Student: The target is a nitrate/nitrite response regulator protein from Gammaproteobacteria, possibly just one domain of it: MQEKLKVLLIDDHPLMRRGIKQLIELEENFEVIADVGSGAEGISVALQTSPDLIILDLNMKGLSGLDTLRGLRAEEVDARIAILTVSDAKNDILL

The starting antibody Fv, with its heavy (HC) and light (LC) chains each numbered sequentially, is: VH: QVQLLQSGAELVRPGSSVKISCKASGYSFTSSFMHWVKQRPGQGLEWIGQIDPKRGRTHYNGNFRDKATLTADKSSSTAYMHLSSLTSEDSAVYFCARFNSPRLAFDYWGQGTLVTVSA VL: DIQMTQSPASLSVSVGETVTITCRASENIGIYLIWYQQKQGKSPQLLVYAADNLADGVPSRFSGSGSGTQYSLKINSLQSEDFGSYYCQHGKTVSSTFGAGTKLEIK

A model of the two together, with the target as the first chain:
């Protein structure tokens, strides 16, 4: 039985979020277990599901992305966190 | 087929302890969090806590932090809840429930374990 | 924390009637509202998740609605197998709470 890597996607742009989810799910080794539109939702889901990888958009409503990263660190979430930027979204996903 | 099979009913005295088991089958035990819920007779549902069976990390309802201890055994695909210092207030049916990540809800429940605390 | 106020506490109805059960949250919980059905002597079963999505196998006579702090579960054309207890739950935070429940009885 091969377990897929669990991905949590945190991005307040619905179309971007949908597109990123489709790209990730082209890989049979990954499963997007949740995609959420806010940092608060993201922290809560991370604590309930323990994802292997979190893809986080820092450009959520200004500072909300950085606050989300700080919250994930404060809760000691044991996931790799890939940061989504305007100029390098593909490279950030592959982290 | 996902199944959560709990240990049988317990009749115990005040001040004692009890350990309830919840054996999972039909899915990868470490892929989903296990939750525990209390239901007193004629009353509603009360969330006790959760355990990540892969890492052993727990989170508790504050009302149960000194009452319940959650553990998991990966080799037997079994979650456990230990209840200590039992009183009549602990007489209830206790359920385990699997957390469904995409739905953010409990999609499968154990059959329940009745605990009766009687002098 | 977040309190869930569920009404009515009990309801006596006949087969074929339409029933609405409500749940109010003490703060905005968005779409993170869940409904469970519990038949007498059985475990709860997932009925609705994310406020308005039916779980697999749930008949279309059930529907969930609401947002913010106010949510409803509606059962159209009630069937004999629908009697039992119904509970709402918020899923907004890890420390989750349930409503007190609604007992649905045959008139």
């Amino acid at each position: 039985m091969q377990e897929k890597l669990k991905v949590l996607l945190i991005d307040d742009h619905p179309l971007m979020r949908r597109g990123i989810k489709q790209l990730i799910e082209l890989e049979e080794n990954f499963e997007v277990i949740a995609d959420v539109g806010s940092g608060a939702e993201g922290i809560s889901v991370a604590l309930q599901t323990s994802p292997d990888l979190i893809i986080l958009d820092l450009n959520m409503k200004g500072l909300s992305g950085l606050d989300t990263l700080r919250g994930l660190r404060a809760e000691e979430v044991d996931a790799r966190i890939a940061i989504l930027t305007v100029s390098d979204a593909k490279n950030d996903i592959l982290l | 087929q996902v199944q959560l099979l709990q240990s049988g009913a317990e009749l115990v005295r005040p001040g004692s302890s009890v350990k309830i088991s919840c054996k999972a089958s039909g899915y990868s035990f470490t892929s989903s969090f296990m939750h525990w819920v209390k239901q007193r007779p004629g009353q509603g549902l009360e969330w006790i806590g959760q355990i990540d069976p892969k890492r052993g990390r727990t989170h508790y309802n504050g009302n149960f932090r000194d009452k319940a201890t959650l553990t998991a055994d990966k080799s037997s695909s079994t979650a456990y809840m230990h209840l200590s210092s039992l009183t009549s207030e602990d007489s209830a049916v206790y359920f385990c429930a699997r957390f469904n990540s995409p739905r953010l809800a409990f999609d499968y429940w154990g059959q329940g374990t009745l605990v009766t605390v009687s002098a | 924390d977040i309190q869930m106020t569920q009404s009515p506490a009990s309801l006596s109805v006949s087969v074929g009637e339409t029933v609405t059960i409500t749940c109010r949250a003490s703060e905005n919980i968005g779409i993170y509202l869940i409904w469970y059905q519990q038949k007498q002597g059985k475990s709860p079963q997932l009925l609705v998740y994310a406020a308005d999505n039916l779980a697999d196998g749930v008949p279309s006579r059930f529907s969930g609605s609401g947002s913010g702090t106010q949510y409803s579960l509606k059962i159209n054309s009630l069937q004999s197998e629908d009697f039992g207890s119904y509970y709402c739950q918020h899923g907004k935070t890890v420390s989750s709470t349930f409503g007190a429940g609604t007992k649905l009885e045959i008139k």

Tutor: All structures and binding changes here are computed predictions, not lab measurements.

Student: The first trial is HC T30R+D52Q. T30 grazes target E3, and HC D52 hydrogen-bonds to target S50. What is your verdict?

Tutor: Unfavourable; predicted binding goes down. No reliable pose emerges. The longer glutamine may fit poorly against target S50, but either edit could be responsible.

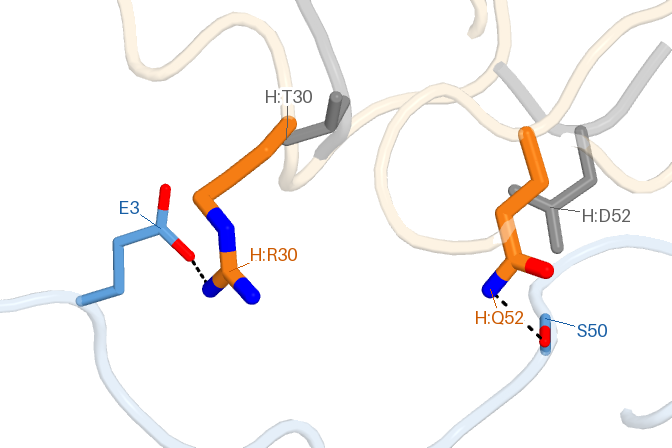
HC T30R+D52Q near target E3 and S50, with old side chains gray, new ones orange and target residues blue. Each close-up shows one of several predicted models, with close polar atoms joined by dashes; the description keeps to bonds found in a majority of the models.

Student: In HC S31N+S101I, the first serine brushes target K6, the second target I33 and T49. Is binding lower or higher?

Tutor: Much lower, the prediction says, with no trustworthy placement. Branched isoleucine might crowd the target, though the edits can't be separated.

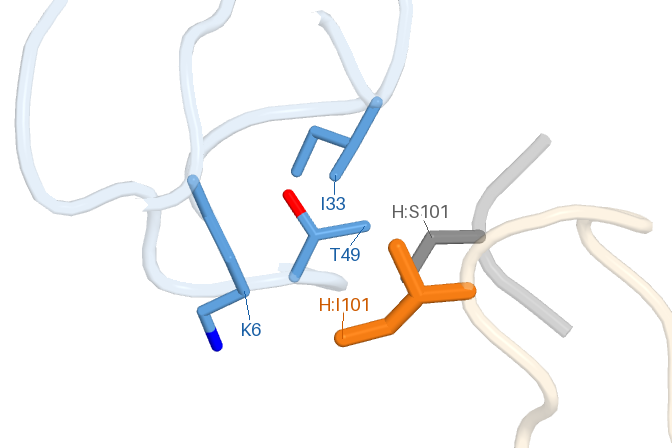
HC S101I with target K6, I33 and T49.

Student: HC S28 hydrogen-bonds to target E3. Is binding diminished with S28T?

Tutor: No, it is predicted to stay about the same. Threonine only skims target M1 and E3, so that hydrogen bond seems dispensable. We keep the starting design.

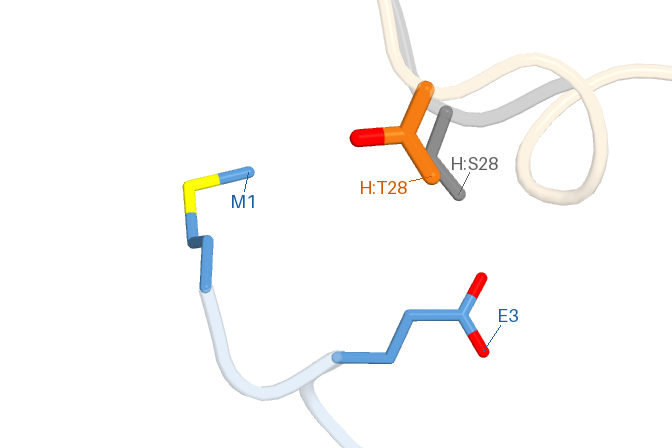
HC S28T with target M1 and E3.

Student: HC L104 rests against target V45. Is L104I an upgrade?

Tutor: No, a predicted downgrade, and the pose is uncertain. Isoleucine is just as hydrophobic but branches nearer the backbone, so shape probably matters here.

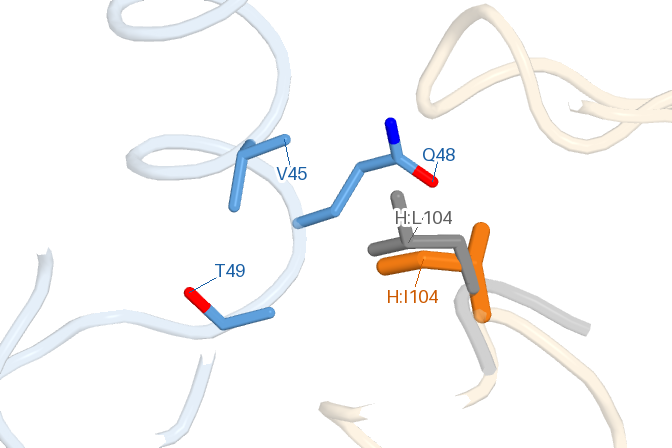
HC L104I with target V45, Q48 and T49.

Student: Take HC S28L+R55Q. S28 bonds to target E3; R55 packs against and hydrogen-bonds to target S50 and forms a salt bridge with target D78. Tighter or looser than the running best?

Tutor: Neither; modelled affinity roughly matches, so the edits aren't kept. L28 lies against target E3, and Q55 hydrogen-bonds to target D78. A long, neutral donor can apparently stand in for arginine, unless the leucine is compensating.

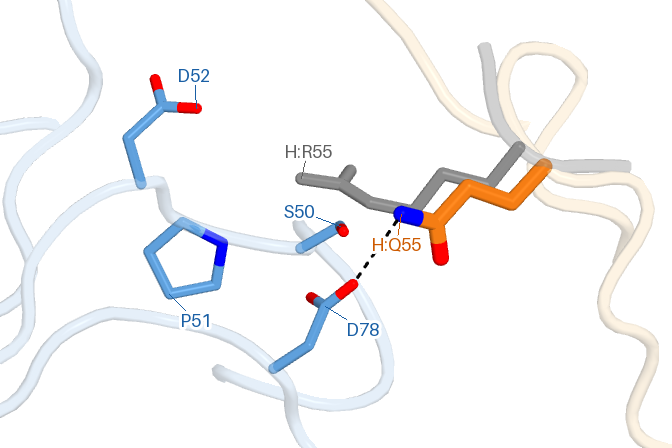
HC R55Q with target S50, P51, D52 and D78.

Student: HC F99 sits against target Q48 and T49. How do you judge F99W?

Tutor: Unfavourable; computed binding falls, and no dependable pose is found. Tryptophan's double ring may be too large for this spot.

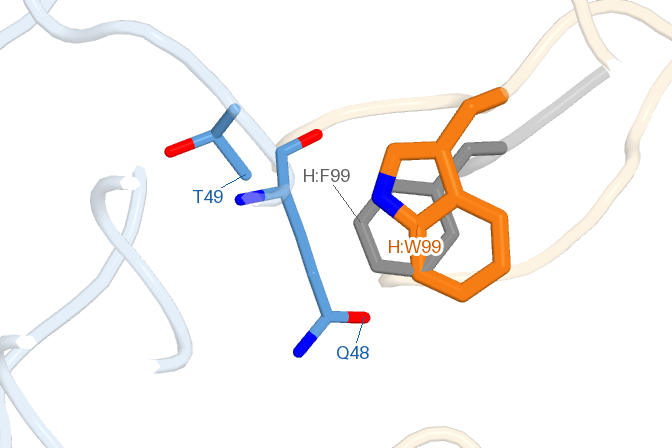
HC F99W with target Q48 and T49.

Student: LC G91 has only faint contact with target S44 and Q48. Does G91A lower or raise binding?

Tutor: It raises predicted binding and gives a new running best. The A91 backbone hydrogen-bonds to target Q48, although HC F99 loses its packing with target T49, and HC L104 with target V45. Alanine is less flexible than glycine and may steady the loop for that bond.

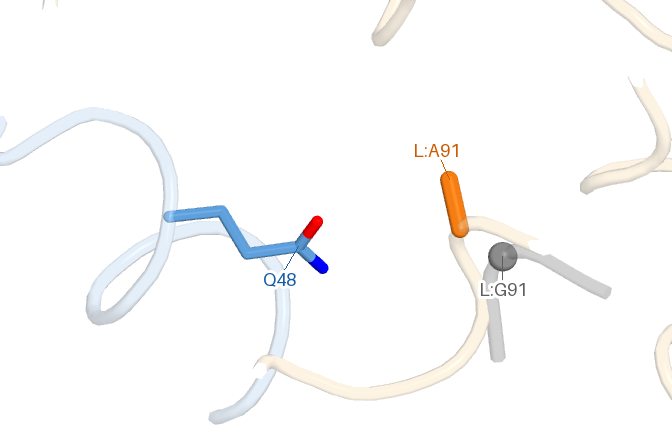
LC G91A with target Q48.

Student: HC Q50 hydrogen-bonds to the backbone of target L47. Does Q50M diminish binding?

Tutor: Yes, greatly, in the prediction, leaving no credible pose. Methionine is similar in size but lacks the amide, which suggests that this hydrogen bond is an anchor.

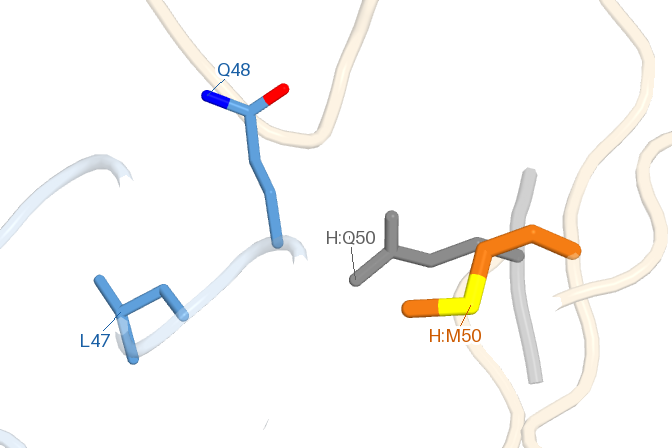
HC Q50M with target L47 and Q48.

Student: Next is HC R55S + LC Y32V. R55 now hydrogen-bonds to target S50 and forms salt bridges with target D52 and D78. Y32 packs against and hydrogen-bonds to target E41. An upgrade?

Tutor: No, a large predicted downgrade, without a reliable pose. Serine probably can't reach the acids, and valine has neither tyrosine's ring nor its hydroxyl. Either loss could dominate.

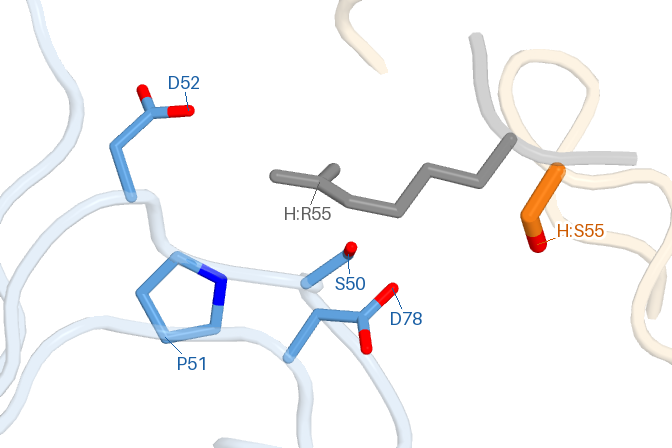
HC R55S with target S50, P51, D52 and D78.

Student: In HC R57K+S101D, R57 hydrogen-bonds to the backbone of target E75 and E76, and S101 now packs against target I33 and T49. Tighter or looser?

Tutor: Tighter, as modelled, and both edits carry forward. K57 keeps only the bond to target E75. D101 retains the packing and adds a salt bridge to target K6. That charge pair is the likeliest reason, though it isn't tested alone.

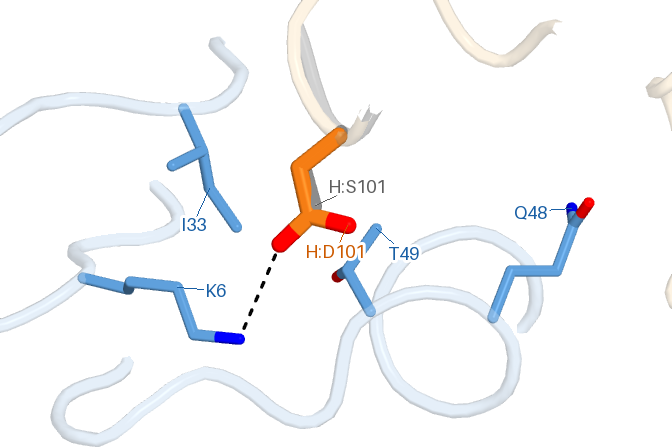
HC S101D with target K6, I33, Q48 and T49.

Student: What verdict for HC P102N + LC K92L? P102 grazes target E31 and I33, and the K92 backbone hydrogen-bonds to target S44.

Tutor: Unfavourable; expected binding drops. N102 gains a hydrogen bond to target E31 and L92 keeps the backbone bond, so the contacts don't explain it. Losing proline's rigidity or lysine's charge might.

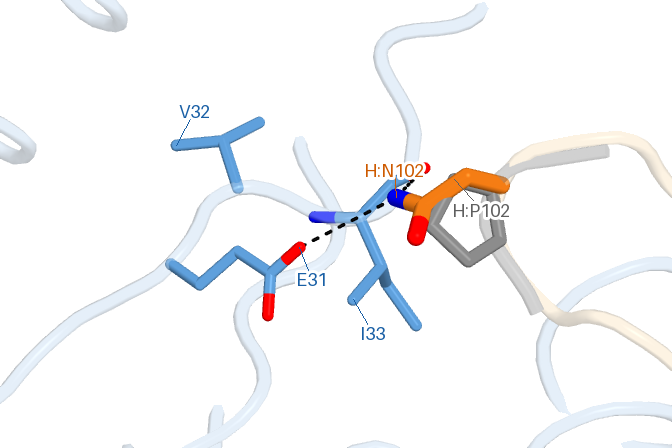
HC P102N with target E31, V32 and I33.

Student: Consider HC F33T+K57W. F33 lies across target L47 through S50, and K57 bonds to the backbone of target E75. Is binding lower or higher?

Tutor: Predicted binding is lower. T33 hydrogen-bonds to the backbone of target Q48, while W57 rests on target D78, which HC R55 stops packing against. New contacts appear elsewhere, including HC T30 with target E3, but perhaps they can't repay the lost ring packing or lysine bond.

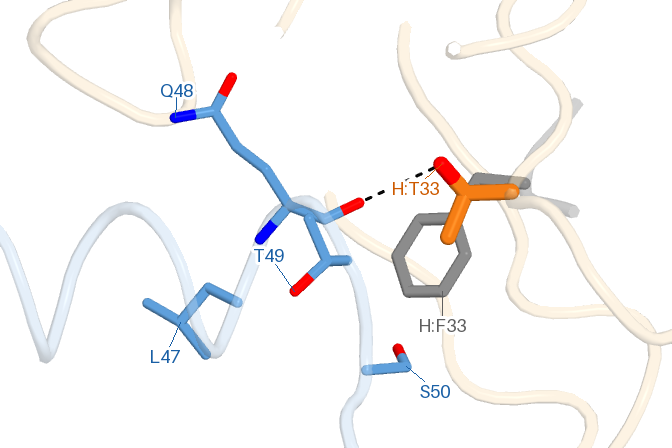
HC F33T with target L47, Q48, T49 and S50.

Student: In HC S31N+F33N, S31 brushes target K6 and F33 still covers target L47 through S50. Is binding diminished?

Tutor: No, it is predicted to be greatly enhanced, making this the running best. N31 packs against target K6 and bonds to it through its own backbone. N33 hydrogen-bonds to target S50 and the Q48 backbone. HC R55 and K57 also gain bonds to the backbone of target P51 and E76, respectively. A small amide may let the loops settle closer, though neither edit earns sole credit. S31N fared badly alongside S101I, so its partners seem to matter.

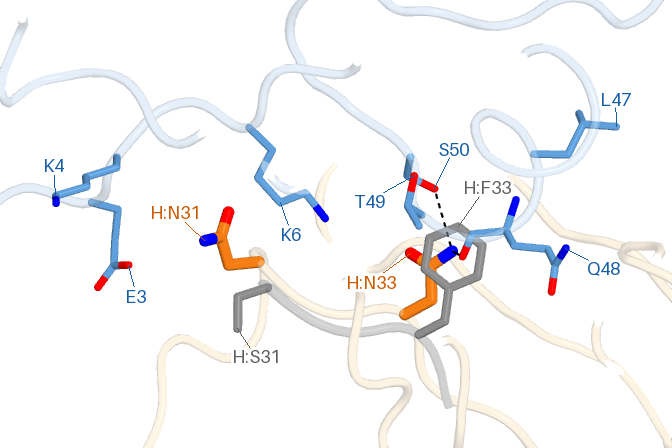
HC S31N+F33N with target K6, Q48, S50 and their neighbours.

Student: HC N31A+N33Y replaces those asparagines, which hold target K6, Q48 and S50. Is it an upgrade?

Tutor: No, a steep computed downgrade. A31 keeps the backbone bond but loses the packing. Y33 lies on target L47 through T49 and bonds to the L47 backbone, replacing both asparagine bonds. HC K54 loses its salt bridge to target D52, and HC R55 its bond to the target S50 backbone. The ring may be pushing their loop away.

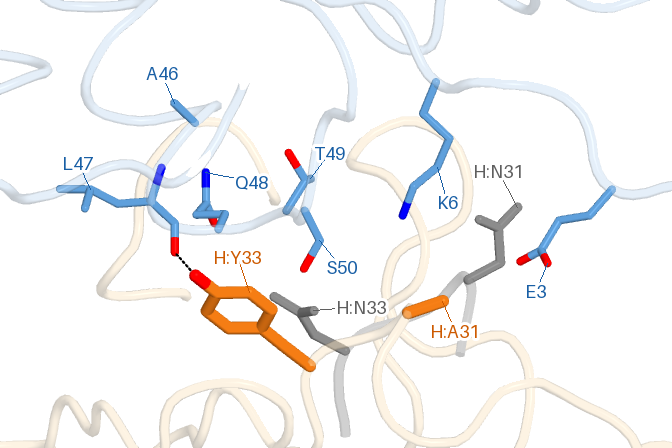
HC N31A+N33Y with target K6, L47, Q48, S50 and their neighbours.

Student: With HC D101N+L104Y, D101 pairs with target K6 and packs against target I33 and T49, while L104 skims target V45 and T49. Tighter or looser?

Tutor: Far looser, by prediction. Y104 packs against target V45, Q48 and T49 and hydrogen-bonds to Q48. But N101 keeps only the T49 packing, and HC N31 stops packing against target K6. Losing the salt bridge probably outweighs the added contacts, although tyrosine's bulk could also hurt.

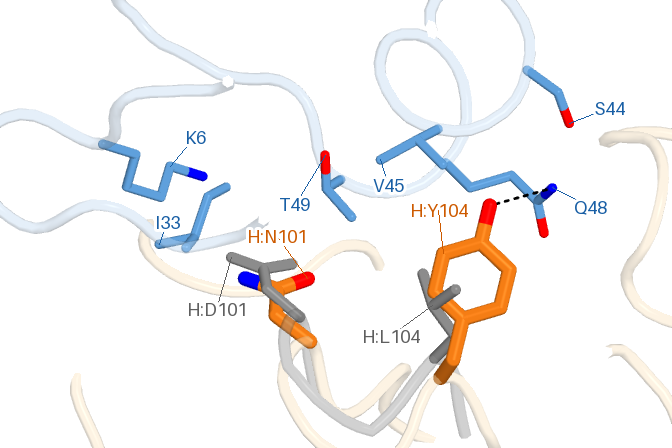
HC D101N+L104Y with target K6, V45, Q48, T49 and their neighbours.

Student: Which design is best overall?

Tutor: The one with HC S31N+F33N+R57K+S101D and LC G91A, predicted to bind far better than the start, with a confidently modelled interface: VH: QVQLLQSGAELVRPGSSVKISCKASGYSFTNSNMHWVKQRPGQGLEWIGQIDPKRGKTHYNGNFRDKATLTADKSSSTAYMHLSSLTSEDSAVYFCARFNDPRLAFDYWGQGTLVTVSA VL: DIQMTQSPASLSVSVGETVTITCRASENIGIYLIWYQQKQGKSPQLLVYAADNLADGVPSRFSGSGSGTQYSLKINSLQSEDFGSYYCQHAKTVSSTFGAGTKLEIK

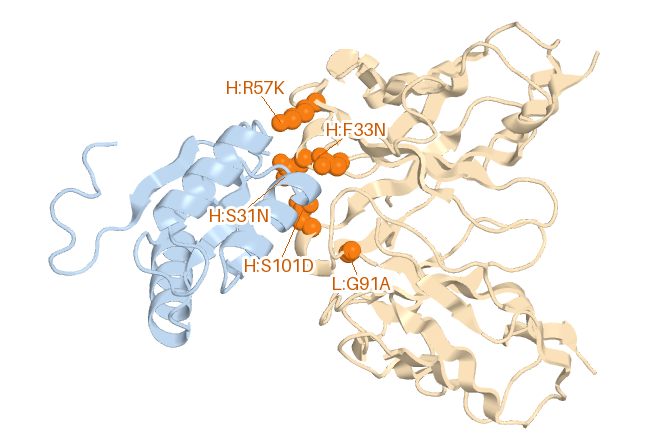
The final complex, with the target pale blue, the binder pale orange and side chains changed from the start as orange spheres.

Student: What does this target want from a binder?

Tutor: The predictions favor hydrogen bonds along target L47 through S50, from amides at HC 33 and 50 and the backbone of an alanine at LC 91, with HC F99 and LC V94 packing alongside. Around target K6, they favor aspartate at HC 101 and asparagine at HC 31. Facing acidic target D52, E75, E76 and D78, they favor long donors such as HC K54, R55 and K57. LC Y32 holds target E41, while HC 28 seems tolerant.

They argue against methionine at HC 50, tryptophan at HC 99 and isoleucine at HC 104. Paired edits also cast doubt on a ring at HC 33, a short side chain at HC 55 and removing the charge at HC 101.